The target was small ribosomal subunit protein eS24 from a Hadesarchaea archaeon.

Target sequence: MEIRVVERKENPLVGREEIRFEVLHPGEATPSRQAVRSQLASLLGAEEDLLVILRLRTHQGSSTTLGLAHLYRSPEILSKFAPKHLLQRGVKKEEGEKKEEKKEGGEKGGEG

Starting antibody Fv (heavy chain H: and light chain L:, each numbered sequentially; target residues carry no prefix): VH: EVQLVESGPSLVKPSQTLSLTCSVTGDSITSVSWNWIRKFPGNKLEFMGYISFRGRTKYKPSLKSRISITRDTSKNQYFLQLNSVTAEDTATYYCARQQRGRFRLGNGLEYWGQGTSVTVSS VL: DIQMTQTTSSLSASLGDGITISCRASQDIINFLNWYQQKPDGTVKLLIYYANKLASGVPSRFSGSGSGTDYSLTISNLEQEDIATYFCQQVRGYSRTFGGGTKLEIK

Modelled complex:
Amino acid sequence: MEIRVVERKENPLVGREEIRFEVLHPGEATPSRQAVRSQLASLLGAEEDLLVILRLRTHQGSSTTLGLAHLYRSPEILSKFAPKHLLQRGVKKEEGEKKEEKKEGGEKGGEG
Amino acid sequence: EVQLVESGPSLVKPSQTLSLTCSVTGDSITSVSWNWIRKFPGNKLEFMGYISFRGRTKYKPSLKSRISITRDTSKNQYFLQLNSVTAEDTATYYCARQQRGRFRLGNGLEYWGQGTSVTVSS
Amino acid sequence: DIQMTQTTSSLSASLGDGITISCRASQDIINFLNWYQQKPDGTVKLLIYYANKLASGVPSRFSGSGSGTDYSLTISNLEQEDIATYFCQQVRGYSRTFGGGTKLEIK
């Protein structure tokens, strides 16, 4: 797959960058959210864990997926402003990475 | 002031696993991303991988099949495991802290440990 | 992997001189390039990030320039403490490749 950034807009009030992009995947299945996040972070030179994919939309039969992402300035800002459900969606598709667990059970959100 | 100290064996036999520890003081390992770098005889540097502030790992593709980076946040330590070592893995190994987050400006390694020399030999 | 080339492996210069160290990438790295200094005792210091931004605590006599595939580190008014090996590193992707290094000696 190939990613093209369509628009980038800084939101200094929140401390994030808002990114519209396209994923070109001719002859391929719709890419996973994790694959898109990893490749987009690489393209932007950004820390993957500060990047949140808000929306991925593929029209039926299309080889192009339209996306919206937010890139946060810091872990603290990410924790404060990113939608919590989106932070957790990326975790279930990661292979070979170890989850950090707390003794009190379950995930409580971002690590400090 | 942030300090990083590498520790582990100085000699490892071929085919074994190299295990190194980076002990961090003056900062939390959950604040930024933490890297492993090595320097070969002949002064070539190689990025090996990192563990992010959330515990996600990324590895240099050529090492991906035999490298593992983990952490223990309660001890403020992170670790390198390199499987199936050969003499070509003889190097000085460094841990290093990445710059604190900026939108897309910082991926520099701001603080480095002193390095630990590892020889892979029979 | 993106290859990084520093064609000059060593340089010799006098105190007070200016020098320029070059670094070339095998493909466009869109300014995702860092410069490091490694002293003879093995200590490593980040000098420049994002091609031209000075790292914290680094003297202004160091500067970075370039774009695309061609980047440079300039050191003006060389001092004895500048004896070191200088490395570039691309950070566009996860390969994060270093250049081969340029050793600087001062006469």

None of these binders was made or assayed, so all structures and effects on binding are predictions.

## Mutant 1

H:R104→Y + H:N107→L lowered predicted affinity relative to the starting design. The mutations replaced a charged and a polar side chain in CDR-H3 with more hydrophobic ones. Neither design could be placed reliably on the target, so no contacts could explain the difference. The starting design remained the current lead.

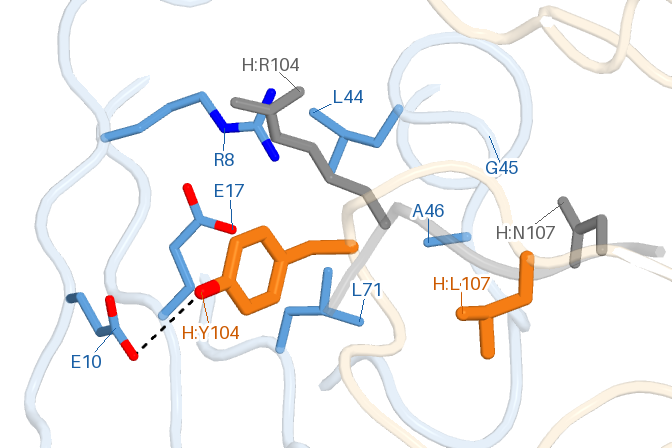
H:R104→Y + H:N107→L with target residues including R8, E17 and G45, with old side chains in gray, new ones in orange and the target's in blue. Dashes in these pictures mark polar contacts in a single prediction; the text follows the consensus of the predictions, so the two can differ.

## Mutant 2

H:T57→E + L:R92→E was computed to be unfavorable. It added an acid to CDR-H2 and reversed a positive charge in CDR-L3. The binding mode stayed uncertain, leaving the cause unknown, and the mutations were dropped.

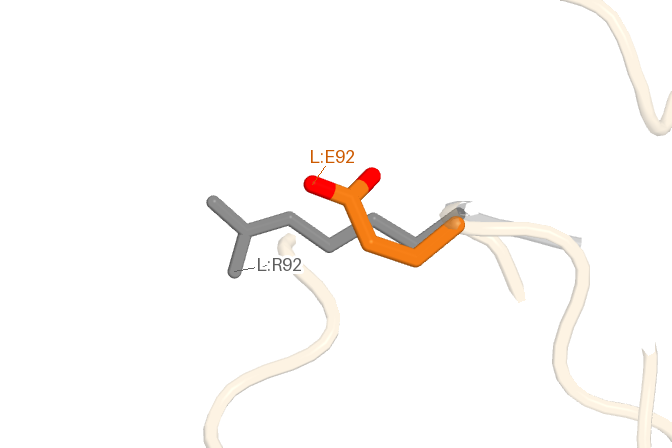
L:R92→E, with the old binder laid onto the new pose and no target residue near enough to draw.

## Mutant 3

With H:R56→S + H:N107→T, the antibody was less likely to bind, by the model. Small hydroxyl side chains replaced a long cation in CDR-H2 and an amide in CDR-H3. Again there was no dependable interface to interpret, and the current lead stood.

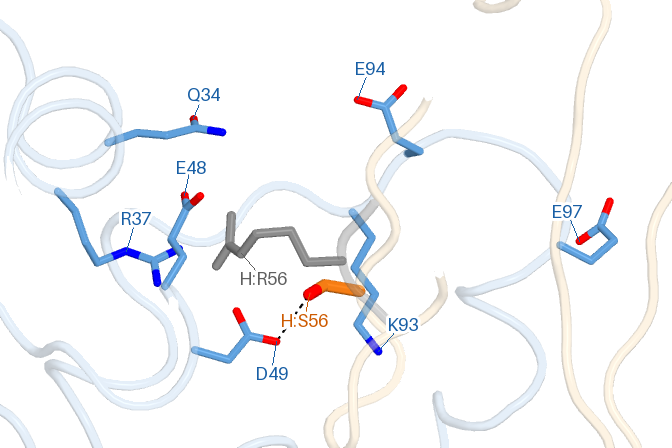
H:R56→S with target residues including R37, E48 and D49.

## Mutant 4

For H:Q98→E + L:R92→K, predicted affinity was lower. The first mutation put a negative charge in CDR-H3, while the second kept the positive charge in CDR-L3. With the placement still unresolved, neither could be blamed individually, and neither was kept.

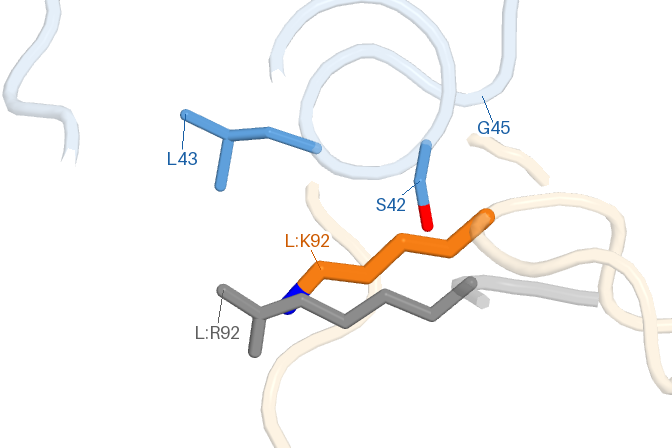
L:R92→K with target S42, L43 and G45.

## Mutant 5

L:F32→L + L:R92→Q increased predicted affinity greatly. Where the starting design had no reliable position, this mutant settled into a defined one. L:L32 in CDR-L1 rested against target L44, and L:Q92 in CDR-L3 against L43, both in a target helix.

A compact aliphatic side chain and a neutral amide may have suited this leucine patch better than a rigid ring and a charge. That would fit the earlier results with E and K at L:92, although those also came with second mutations. The credit could not be split between the two positions. Both were carried forward, and this mutant became the current lead.

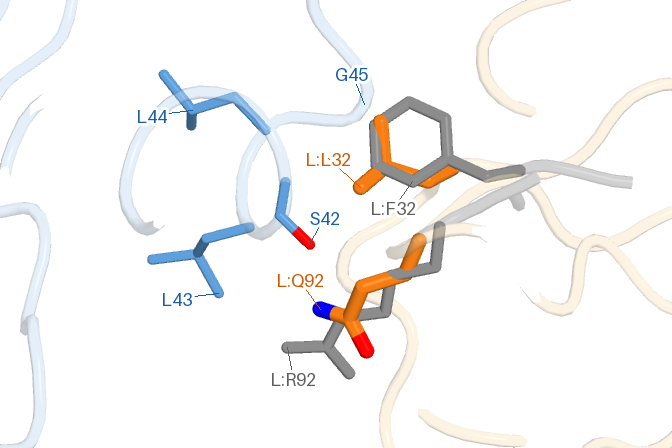
L:F32→L + L:R92→Q with target S42, L43, L44 and G45.

## Mutant 6

H:S31→Y + H:N107→H decreased predicted affinity against the current lead. H:S31 in CDR-H1 had grazed P75, whereas the tyrosine found no lasting partner. H:N107 had hydrogen-bonded to the backbone of G45. The histidine kept that bond, added one to the A46 backbone and lay along the loop from G45 to E47.

The antibody also shifted. H:F53 reached L78 and H:R54 bonded to the L87 backbone, but L:Y94 lost its contact with S42. These changes did not clearly explain the result, and they showed that added contacts need not improve a prediction. The mutant was set aside.

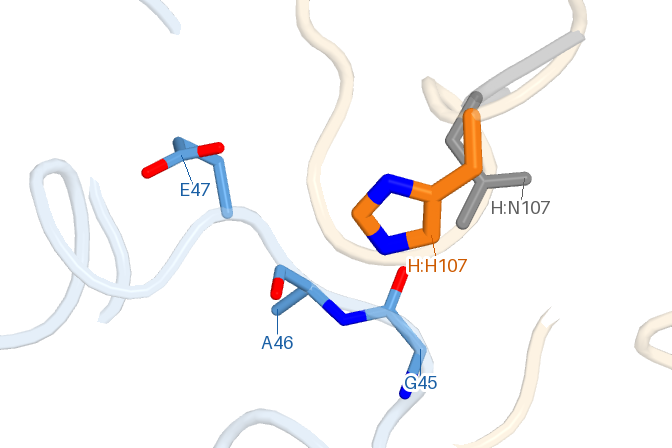
H:N107→H with target G45, A46 and E47, the old binder laid onto the new pose.

## Mutant 7

H:S33→L + H:Y50→Q was computed to be strongly unfavorable. In the current lead, H:S33 in CDR-H1 and H:Y50 in CDR-H2 both hydrogen-bonded to E47, and the tyrosine ring also leaned on it. The mutant no longer had a well-defined binding mode.

Leucine cannot donate a side-chain hydrogen bond, and glutamine is shorter than tyrosine and lacks its ring. Together they probably left the E47 carboxylate poorly satisfied. Both original residues stayed.

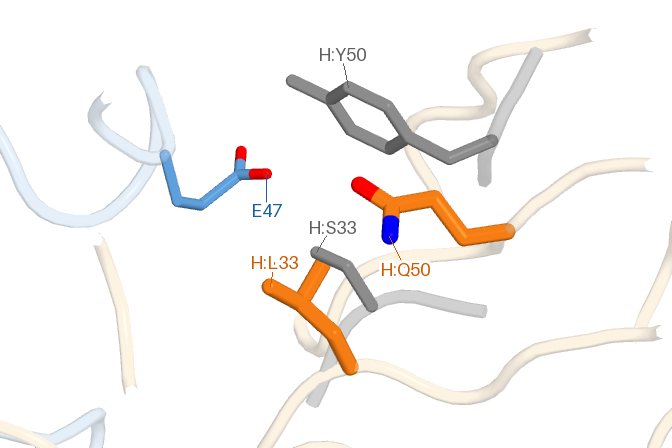
H:S33→L + H:Y50→Q with target E47.

## Mutant 8

Predicted affinity fell with H:R102→K + L:I30→G. At H:102 in CDR-H3, lysine only brushed R73, as arginine had. In CDR-L1, the glancing contact between L:I30 and L43 disappeared with the side chain, and the antibody moved on the target.

Glycine may have cost some hydrophobic contact or loosened the loop, but such marginal contacts gave no firm explanation. The current lead was unchanged.

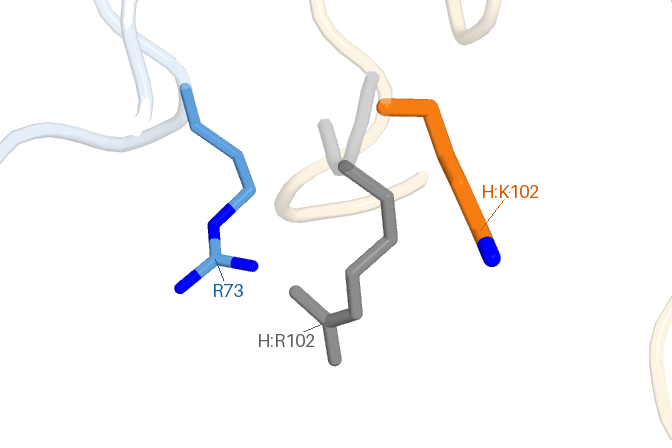
H:R102→K with target R73.

## Mutant 9

L:I30→Y + L:L32→W made binding far less likely, by the model. L:I30 had sat at the edge of L43 and L:L32 against L44. With large aromatics at both CDR-L1 positions, the complex could no longer be modelled with confidence.

The rings may have been too bulky for the leucine patch, consistent with the earlier gain when L:F32 was replaced, though neither comparison isolated that position. The aliphatic pair was retained.

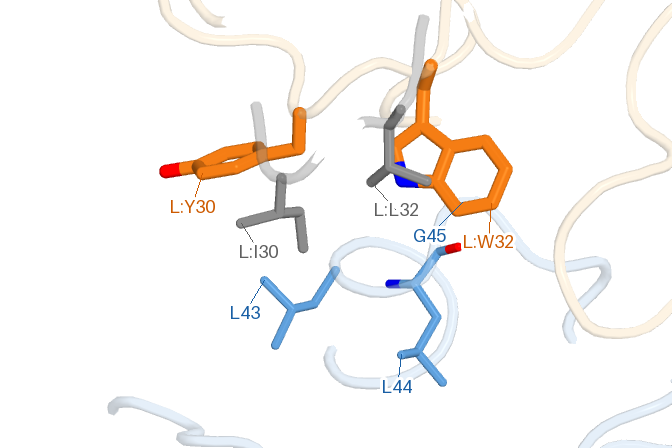
L:I30→Y + L:L32→W with target L43, L44 and G45.

## Mutant 10

With H:Y50→D + H:S52→T, predicted affinity was much lower. These CDR-H2 residues had engaged neighboring target acids: H:Y50 lay against E47 and hydrogen-bonded to it, and H:S52 bonded to D49. The mutant had no trustworthy placement.

Aspartate removed the ring and its donor hydroxyl and probably brought a repelling charge toward E47. Threonine kept a hydroxyl, but its extra methyl could have disturbed the geometry at D49. Their effects could not be separated, and both were discarded.

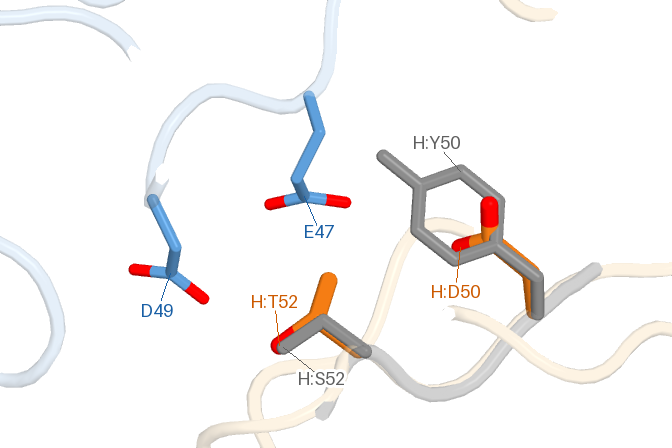
H:Y50→D + H:S52→T with target E47 and D49, the mutant laid onto the earlier design's pose.

## Mutant 11

H:F53→K + H:R54→N caused a large decrease in predicted affinity. In CDR-H2, H:F53 had covered D49, L50 and P75, while H:R54 lay against D49 and near the like charge of R37. After the mutations, the model could not settle on a binding mode.

Lysine was probably a poor substitute for a ring on the nonpolar surface of L50 and P75, and asparagine may have been too short to replace the arginine. Any relief of repulsion from R37 did not compensate. The current lead stayed in place.

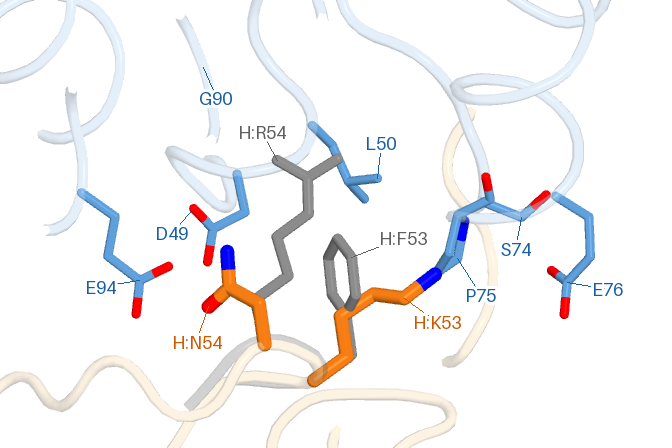
H:F53→K + H:R54→N with target residues including D49, L50 and P75, the mutant laid onto the earlier design's pose.

## Mutant 12

For H:R56→H + H:R100→Y, predicted affinity was higher. H:R56 in CDR-H2 had formed salt bridges with E48 and D49 but also sat close to R37. Histidine gave up the bridges and that likely repulsion, while staying against D49 and hydrogen-bonding to it. H:R100 in CDR-H3 had made no persistent contact. Tyrosine there hydrogen-bonded to E47 and nestled against L50, S74 and P75, plausibly because it combined a donor with a broad nonpolar face.

The antibody shifted as well. H:F53 gained L78, H:R54 bonded to the L87 backbone and moved away from R37, and the H:G101 backbone bonded to R73. The hydrogen bonds from H:Y50 to E47 and from L:G93 to the S42 backbone were lost. H:Y100 may have taken over from H:Y50 at E47, but neither mutation was tried alone. Both entered the current lead.

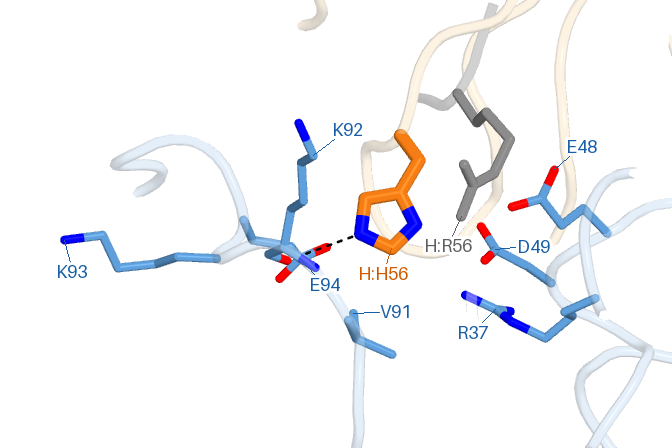
H:R56→H with target residues including R37, E48 and D49.

## Mutant 13

H:Q98→F on its own was computed to be favorable. The glutamine in CDR-H3 had only skimmed E47, whereas phenylalanine made firm contact with it. H:L105 also came to rest against R73.

The ring probably filled space beside the glutamate, whose hydrogen bonds were already supplied by H:S33 and H:Y100. A neutral, space-filling residue also made more chemical sense here than the acid tried in mutant 4. This mutant became the current lead.

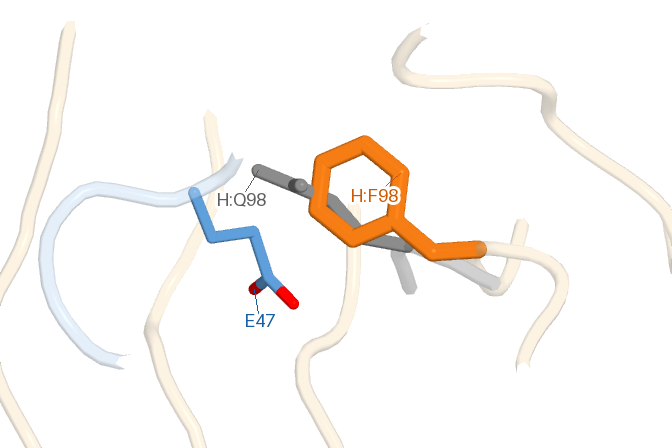
H:Q98→F with target E47.

## Mutant 14

The single mutation L:L32→H decreased predicted affinity. Like leucine, histidine lay against L44 and G45, and it added hydrogen bonds to the backbone of L43 and L44. However, H:N107 lost its main-chain bond with G45, L:I30 left L43, and L:Y50 no longer bonded to R8.

The polar ring seemed to gain local bonds at the expense of the surrounding fit. Because F, W and H all appeared in designs that scored below their leucine counterparts, the site may prefer a compact aliphatic side chain. L:L32 was kept.

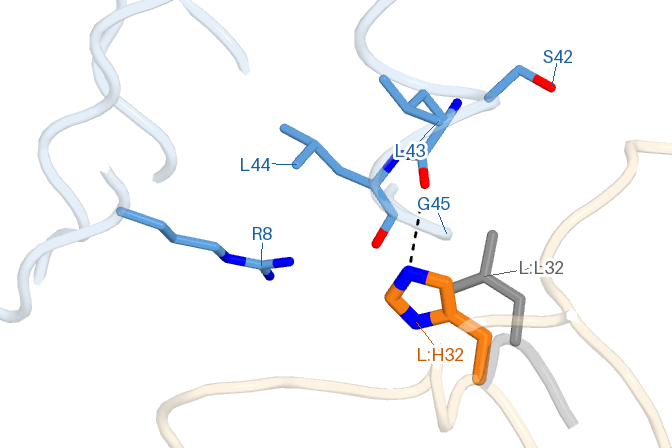
L:L32→H with target R8 and S42 through G45.

## Final design

Mutant 13 was the best overall, carrying H:R56→H + H:Q98→F + H:R100→Y + L:F32→L + L:R92→Q. Its predicted affinity was far higher than that of the starting design, and its interface was modelled confidently.

Final sequence: VH: EVQLVESGPSLVKPSQTLSLTCSVTGDSITSVSWNWIRKFPGNKLEFMGYISFRGHTKYKPSLKSRISITRDTSKNQYFLQLNSVTAEDTATYYCARFQYGRFRLGNGLEYWGQGTSVTVSS VL: DIQMTQTTSSLSASLGDGITISCRASQDIINLLNWYQQKPDGTVKLLIYYANKLASGVPSRFSGSGSGTDYSLTISNLEQEDIATYFCQQVQGYSRTFGGGTKLEIK

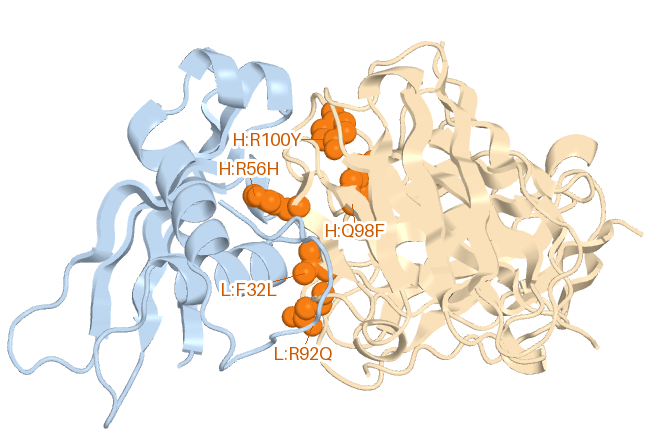
The whole final complex, with the target in pale blue, the binder in pale orange and the side chains that differ from the start as orange spheres.

## What the predictions favored

The predictions favored hydrogen-bond donors and aromatic rings around the target's acidic stretch. E47 accepted bonds from H:S33 and H:Y100, with H:F98 alongside. D49 accepted bonds from H:S52 and H:H56, with H:R54 against it, and E48 formed a salt bridge with H:K58. The adjoining nonpolar surface at L50, P75 and L78 suited the rings of H:F53 and H:Y100.

At L43 and L44, the model preferred aliphatic side chains at L:I30 and L:L32. Neutral L:Q92 arrived with the large gain, although it had no steady contact in the final complex. Main-chain bonds tied H:G106 and H:N107 to G45, and H:G101 to R73. H:F103 lay across the target's strands around E10 and E17, H:R104 paired with E17, and L:Y50 bonded to R8, though no mutant isolated their value.

The predictions argued against rings at L:32 and, less directly because the mutations came in pairs, against removing donors or adding an acid near E47, placing a charge at H:53, and putting glycine or tyrosine at L:30. They favored side chains that fitted while preserving their neighbors' contacts over those that merely added hydrogen bonds.